Side-chain changes in a minibinder against an SRPBCC protein

The target was an SRPBCC domain-containing protein from Cyanophyceae. Its binding site lay between strands, loops and a helical stretch, and mixed hydrophobic side chains with charged ones.

Target sequence: MPTLYTEIEIRAARSQVWQILIAKERWKYWNTFLYDCDSSLPFVEGRDVALSLLRNPGEEEVQFRPIVTLVQPNYCLKWLSTIPGLQNEHVLELQDIGVNQTRFSYRQNFSGTLARFLLPFIRRDERRGIQRMAWELKQYAEKINR

The starting design was a helical minibinder of 70 residues: MREFFEEALDIIETAPNAKKAAQDIFNLYLEMSLLYRKGTLDEMSPEETEKLREEVIKKFRERIRRDRRR

Computed backbone of the complex, before any changes:
């Protein structure tokens, strides 16, 4: 299964990083990759959320409504966009690696035959987007701790 | 679903290059996944789905070959 992946170590407690991640209505203050489109839709397993993504600054945002497939407080958040034959899953994870030290990882999983042909052309920009978000999360979380 | 494949074929034909075509098709997929979940996209037989998917892949391969020629 093709995947895109990034991770980053953040000097903040895991619970603090988690609260920043799930407060999608506040993403506009730090996150230039993902934006919240409807604050009345919280991250709840089995329900969709309204999001937009901006793969490259200066491009148009893409609005989408993935379904939330997992919410493990302080550990893992997953959501899924699917059409028959093409699925894109986002997996955001936190790991406690020491006193006020958290590893954030962000994985996108792709499945379906059409994804195999598209991914070589889009993977670089998609990976840059998740890397940009990971960096911004680190900067924001560490700034708050000062 | 038919609308997705038909629009994807149009994107392959009209986009400035293969990378832009792939990006636009992926964005189309993300936007249409909600409509699919709500049941507002036309249903297709498995045979029609396979035929249109093969056509999209065929056209995309042809576009890649054209773009590699200099």
């Amino acid at each position: 299964m093709p995947t895109l992946y990034t991770e980053i170590e953040i000097r903040a407690a895991r619970s603090q990083v988690w609260q920043i991640l799930i407060a999608k209505e506040r993403w506009k203050y730090w996150n230039t990759f993902l934006y919240d489109c409807d604050s009345s839709l919280p991250f709840v397993e089995g329900r969709d959320v309204a999001l937009s993504l901006l793969r490259n600054p200066g491009e148009e945002e893409v609005q989408f409504r993935p379904i939330v497939t997992l919410v493990q407080p302080n550990y893992c958040l997953k959501w899924l966009s699917t059409i028959p034959g093409l699925q894109n899953e986002h997996v955001l994870e936190l790991q406690d690696i020491g006193v006020n030290q958290t590893r954030f990882s962000y994985r996108q999983n792709f499945s379906g035959t059409l994804a195999r042909f598209l991914l070589p052309f889009i993977r670089r920009d998609e990976r840059r987007g998740i890397q940009r978000m990971a960096w911004e999360l680190k900067q924001y979380a560490e700034k708050i701790n000062r | 679903m038919r609308e997705f494949f038909e629009e994807a074929l149009d994107i392959i034909e009209t986009a400035p290059n293969a990378k832009k075509a792939a990006q636009d098709i992926f964005n189309l997929y993300l936007e249409m996944s909600l409509l699919y979940r709500k049941g507002t996209l036309d249903e297709m037989s498995p045979e029609e789905t396979e035929k249109l998917r093969e056509e999209v892949i065929k056209k995309f391969r042809e576009r890649i070959r054209r773009d590699r020629r200099r």

All structures and binding effects here were predicted by computer, and none was measured. Each mutant was built on, and compared with, the best design up to that point, called the reference. Mutated residues always belong to the binder, and their contact partners to the target.

The first mutant combined M32->Y and L34->F on helix 2. M32 had no stable partner, while L34 lay against target R65. Bearing these mutations, the binder was predicted to bind more strongly, and it became the reference. F34 reached D48 as well as R65, and Y32 grazed I83. The added coverage may have helped, though neither mutation was tested alone.

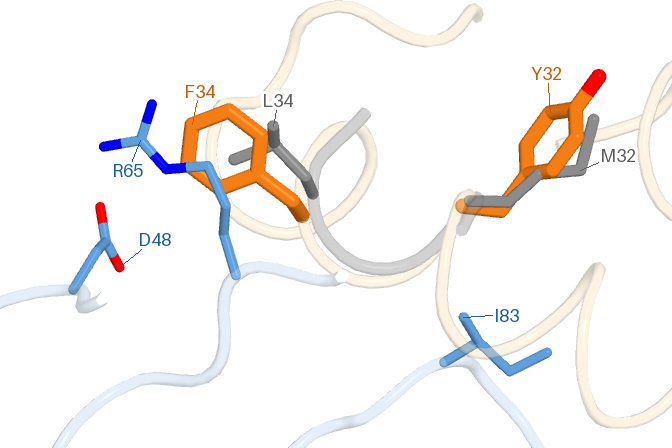
L34->F and M32->Y near D48, R65 and I83, with old side chains gray, new ones orange and target residues blue. In every panel, a dashed line is a polar contact in that particular model; only those that persist from model to model count as bonds in the text.

F26->I replaced a helix 2 ring that touched target R55, F110 and I122. This variant was expected to bind less avidly than the reference. I26 met L118 and I122 but lost R55 and F110, suggesting that a short, branched side chain could not span the pocket.

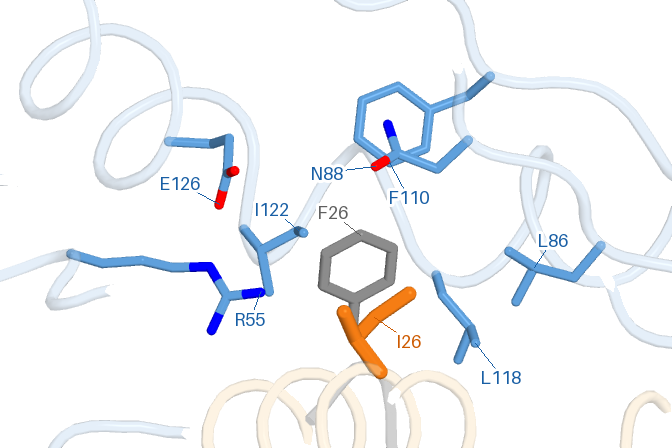
F26->I among target R55, F110, L118 and I122.

M1->Y, F26->Y and R37->H came together. M1 had rested on target I83 and P84, F26 filled its pocket, and R37 formed a salt bridge with D48 and a hydrogen bond to the R65 backbone. Following these mutations, predicted binding was far worse. Both tyrosines kept the old contacts and added hydrogen bonds, Y26 to N88, while H37 shifted toward T82. Losing the arginine's bonds or burying a hydroxyl may have outweighed the gains.

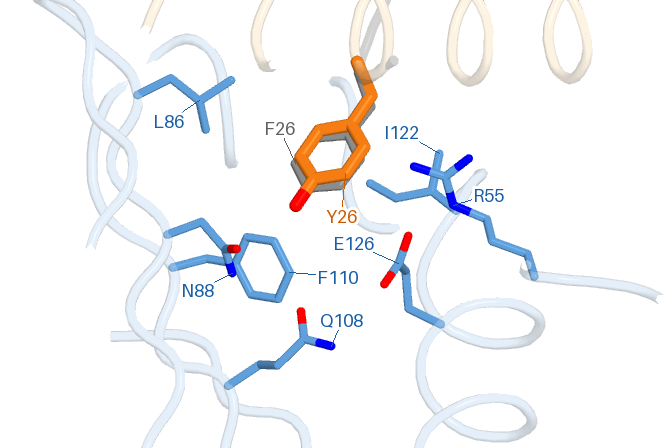
F26->Y near target R55, N88, F110 and I122.

A18->G and S33->Y altered helix 2 where A18 touched target F121 and S33 sat against S81 and T82. With both, the binder was predicted to bind far less strongly. It could not be placed reliably, so the new contacts were unknown. Tyrosine may have been too bulky, and glycine may have loosened the helix.

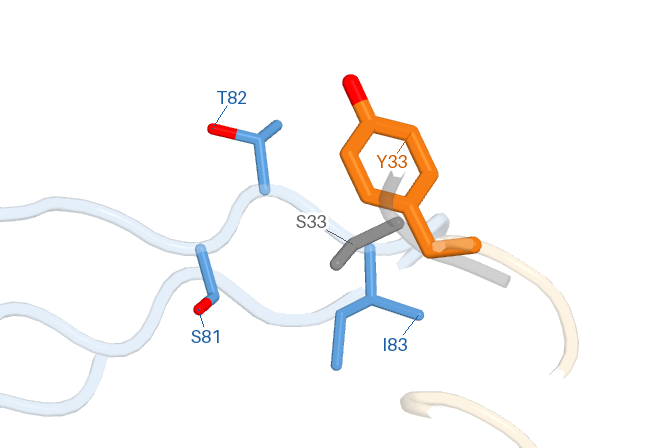
S33->Y with target S81, T82 and I83.

Y29->H changed a helix 2 residue that hydrogen-bonded to the backbone of target S81 and N88 and also touched T82, I83 and L86. The variant was predicted to bind more avidly and became the reference. H29 kept only I83 and L86, but binder S33 gained a hydrogen bond to the T82 backbone and binder F60 met L118. The smaller ring perhaps let its neighbors settle closer.

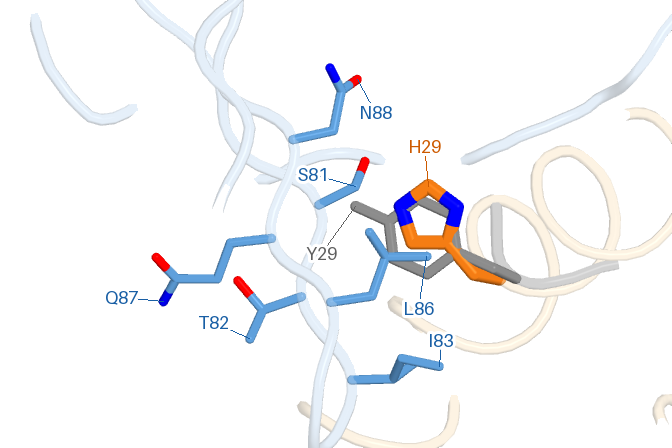
Y29->H beside target S81, T82, I83, L86 and N88.

N27->D introduced a charge on helix 2, where N27 hydrogen-bonded to target R55 and touched V62. The target was expected to be bound about as well as before, so the reference stayed. D27 kept V62 and formed a salt bridge with R55, whose benefit may have been offset by the cost of stripping water from a charge.

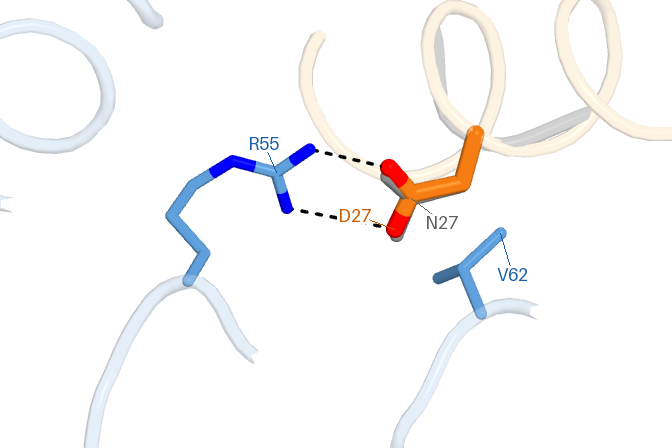
N27->D with target R55 and V62.

The next mutant carried F5->H, E31->Q and R53->I. F5 had brushed target P84 and L114, and E31 had brushed V62 and Q63. R53, on helix 3, hydrogen-bonded to T113 and touched L114. Bearing all three, the binder had stronger predicted binding and became the reference. H5 had no lasting partner, Q31 settled against V62, and I53 lay on P84. Removing charges beside hydrophobic surface plausibly helped, but the credit could not be divided.

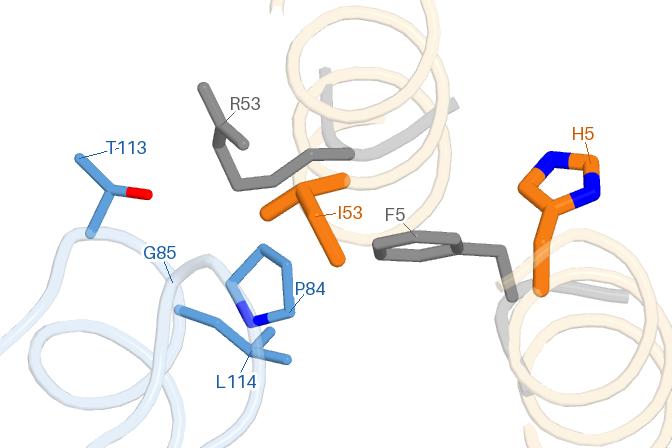
R53->I and F5->H near target P84, T113 and L114.

M1->L changed the binder's first residue, which covered target I83 and P84. This variant was predicted to bind less avidly than the reference. L1 retained only P84, perhaps because leucine lacks methionine's flexible reach.

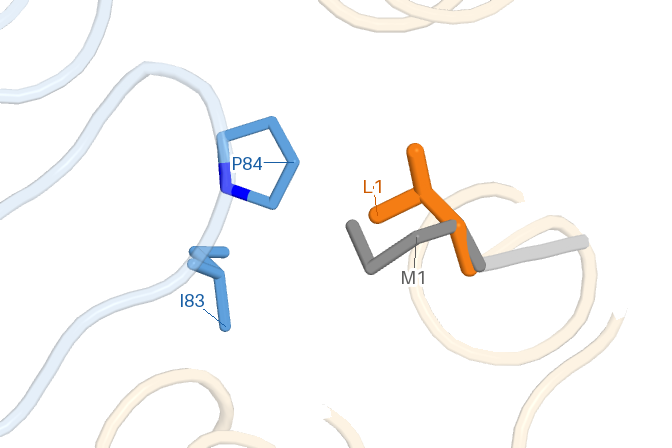
M1->L next to target I83 and P84.

H5->F, R61->L and R68->A were tried together. Only R61, on helix 3, had a steady partner, target F117. Following these mutations, modelled binding was about the same, and the reference was kept. F5 skimmed P84, A68 stayed clear, and L61 still touched F117, suggesting that this contact needed carbon surface more than charge.

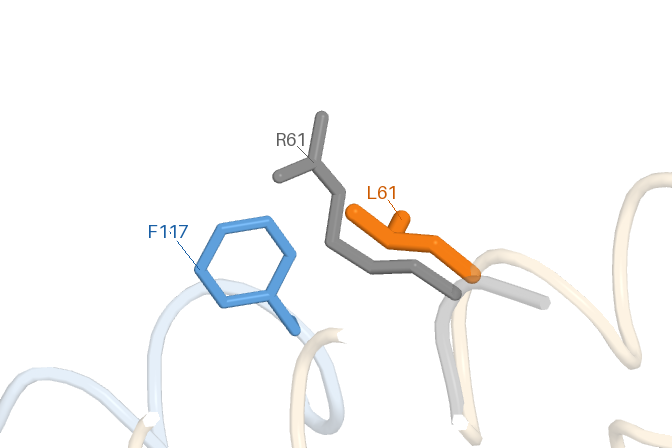
R61->L against target F117.

I25->M, N27->V and I57->T came next. I25 had touched target L118, N27 bonded to R55, and I57 on helix 3 spanned T113, L114 and F117. With these mutations, the binder was predicted to bind less strongly. M25 kept L118, but V27 could not hydrogen-bond to R55 and the smaller, more polar T57 held only F117. Either loss could have contributed.

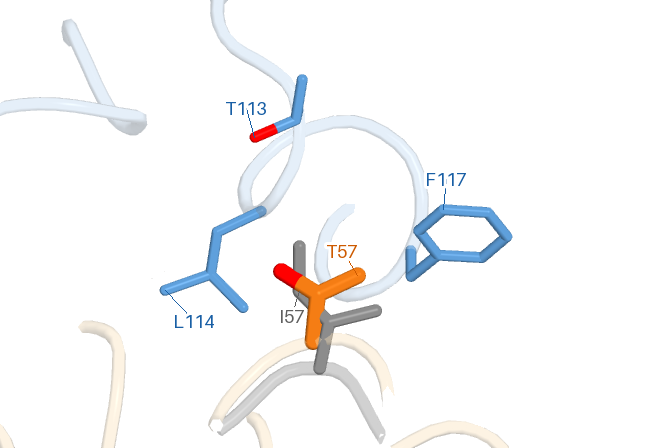
I57->T beside target T113, L114 and F117.

F26->L was paired with I64->M. In this reference F26 touched target N88, F110, I122 and E126, while I64 on helix 3 touched F121. The variant was expected to bind less avidly. M64 kept F121, whereas L26 gained L86 but lost N88 and F110, again hinting that the pocket suited a full ring.

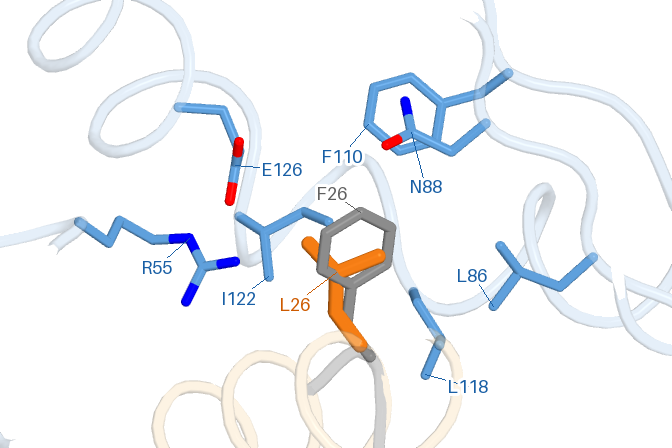
F26->L among target L86, N88, F110, I122 and E126.

N27->D was tried again on the newer reference, where N27 still met target R55 and V62. The target was predicted to be bound about equally well, and the mutation was not retained. The salt bridge to R55 reappeared, apparently worth no more than the neutral hydrogen bond.

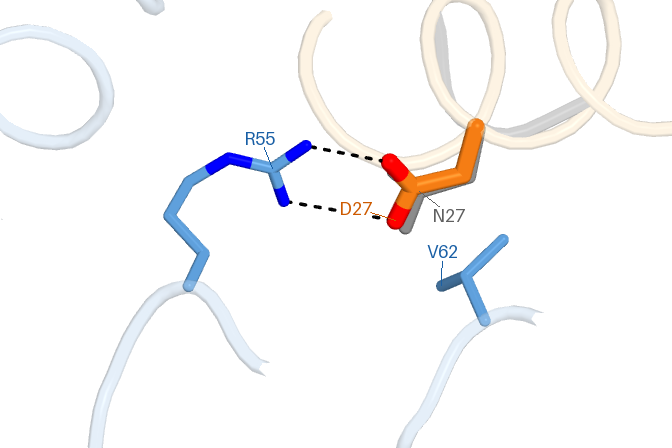
N27->D alongside target R55 and V62.

M1->R and A22->V changed the contact with target I83 and P84 and a small helix 2 residue facing L118 and F121. Bearing both, the binder had weaker predicted binding. R1 found no stable partner, and V22 traded L118 for I122. Binder A18 lost F121 and binder K19 lost its salt bridge to D125, as though valine had wedged the helices apart.

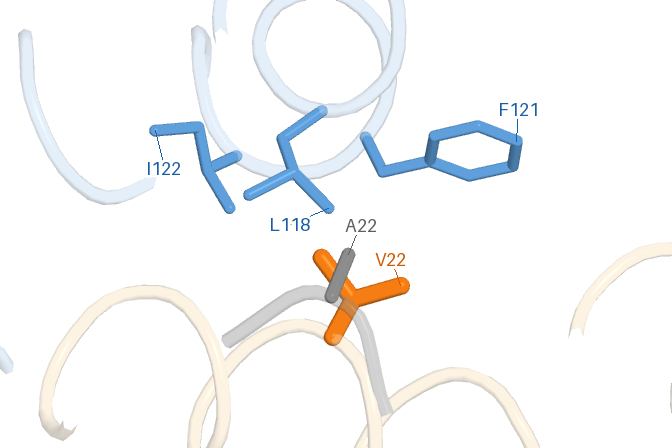
A22->V near target L118, F121 and I122.

F26->E, H29->S and R37->S altered the pocket ring, the histidine on target I83 and L86, and the arginine that touched I67 and bonded to the R65 backbone. This variant was predicted to bind less avidly than the reference. E26 paired with R55 but sat near the like-charged E126, S29 lost L86, and S37 only grazed I67. Repulsion and thinner packing probably outweighed the new salt bridge.

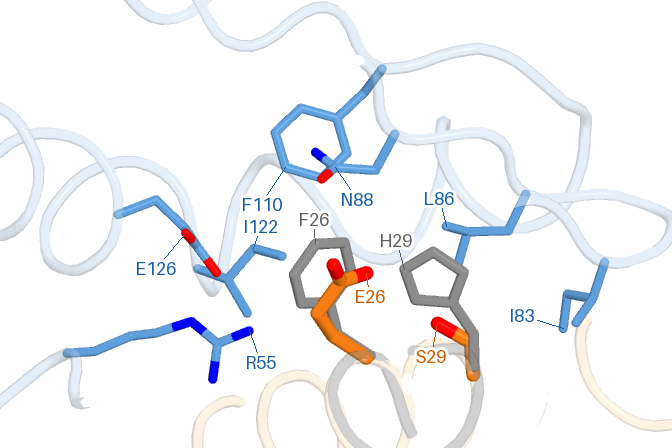
F26->E and H29->S near target R55, I83, L86 and E126.

F4->L, S33->E and I57->M touched all three helices. F4 had contacted target I83 and L114, S33 lay against S81 and T82, and I57 covered T113, L114 and F117. Following these mutations, predicted binding was far worse. M57 kept its partners, but L4 lost both. E33 gained a hydrogen bond to S81 and contact with R65 and I83, yet may have buried a charge in a tight space.

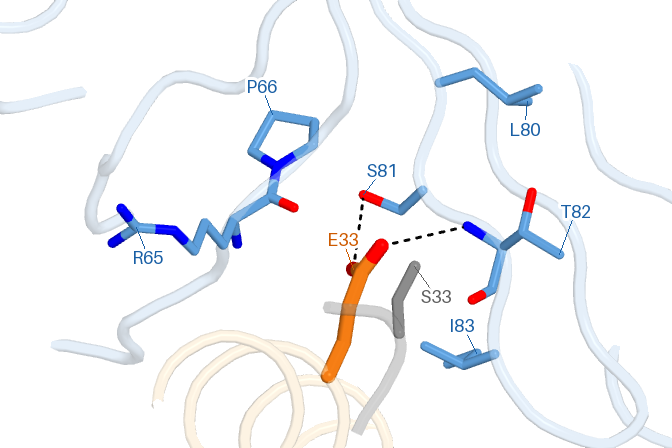
S33->E with target R65, S81, T82 and I83.

F26->R, R37->H and I53->F replaced the pocket ring, the arginine bonded to the target's R65 backbone, and the isoleucine on P84. With all three, the binder was predicted to bind far less strongly. R26 paired with E126 but approached the positive R55, H37 lost the backbone bond, and F53 spread to G85 and L114. A pocket flanked by opposite charges may suit neither sign.

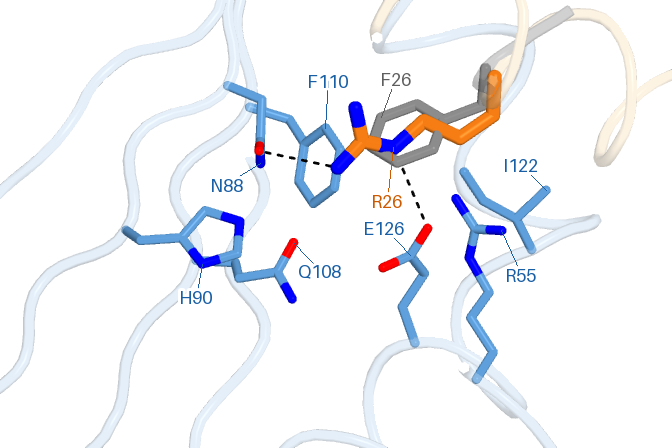
F26->R among target R55, N88, F110 and E126.

I53->Y alone enlarged the residue resting on target P84. The variant was expected to bind less avidly than the reference. Y53 hydrogen-bonded to the P84 backbone and reached G85 and L114, but binder A18, A22 and I57 lost F121, L118 and T113, respectively. The ring may have pushed the binder away from the target helix.

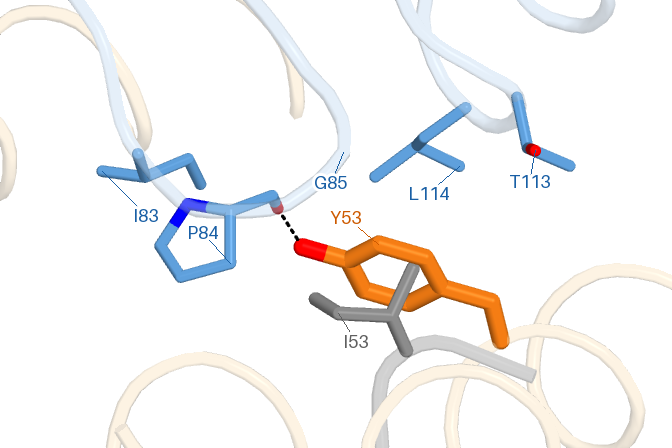
I53->Y beside target P84, G85 and L114.

I25->S and L30->T shortened helix 2 side chains that touched target L118 and target V62 and F64, respectively. Following these mutations, the target was expected to be bound far worse. S25 kept L118, but T30 lost V62, binder M1 left I83 and P84, and binder F4 left L114. Smaller, polar residues probably loosened the hydrophobic center.

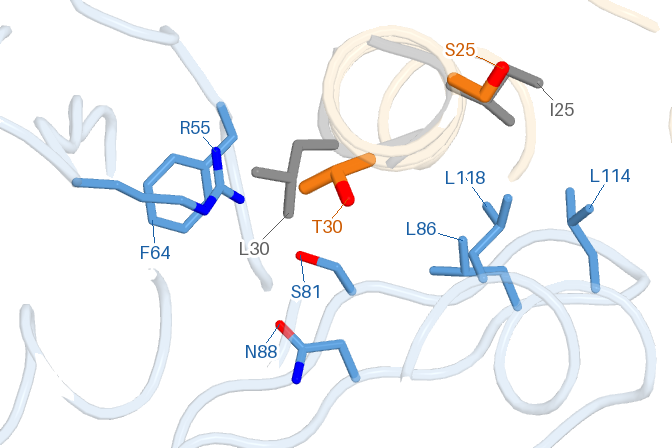
L30->T and I25->S near target F64, L86 and L118.

The best design overall carried F5->H, Y29->H, E31->Q, M32->Y, L34->F and R53->I. Its modelled interface was confident, and its predicted binding was far better than that of the starting design.

Final sequence: MREFHEEALDIIETAPNAKKAAQDIFNLHLQYSFLYRKGTLDEMSPEETEKLIEEVIKKFRERIRRDRRR

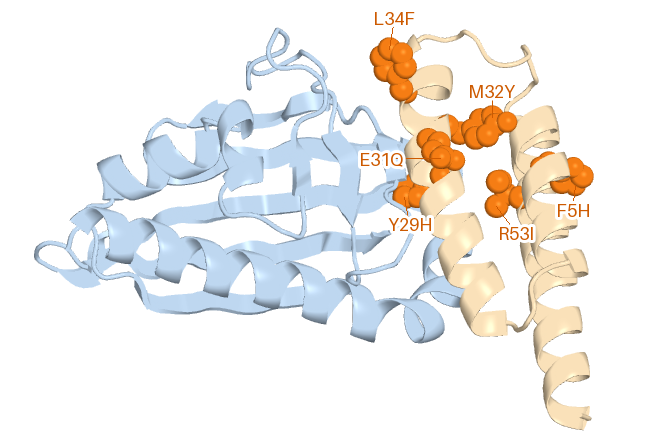
The final complex, with the target pale blue, the binder pale orange and side chains that differ from the start as orange spheres.

For this target, the predictions favored a hydrophobic interface centered on binder helix 2. The clearest preferences, from single mutations, were phenylalanine at 26 toward target F110 and I122, histidine at 29 against I83 and L86, methionine at 1 over I83 and P84, and isoleucine rather than tyrosine at 53. Position 27 accepted either asparagine or aspartate opposite R55.

Combined mutations gave less certain support for small residues at binder positions 18, 22 and 33, phenylalanine at 4 and 34, and arginine at 37. They also favored hydrophobic side chains at 25, 30 and 57, facing target L118, V62 and F64, and L114 and F117. The predictions argued against glycine at 18, charge at 26, and bulk at 33 or 53, and gave little reason to add a hydrogen bond or salt bridge at the expense of close packing.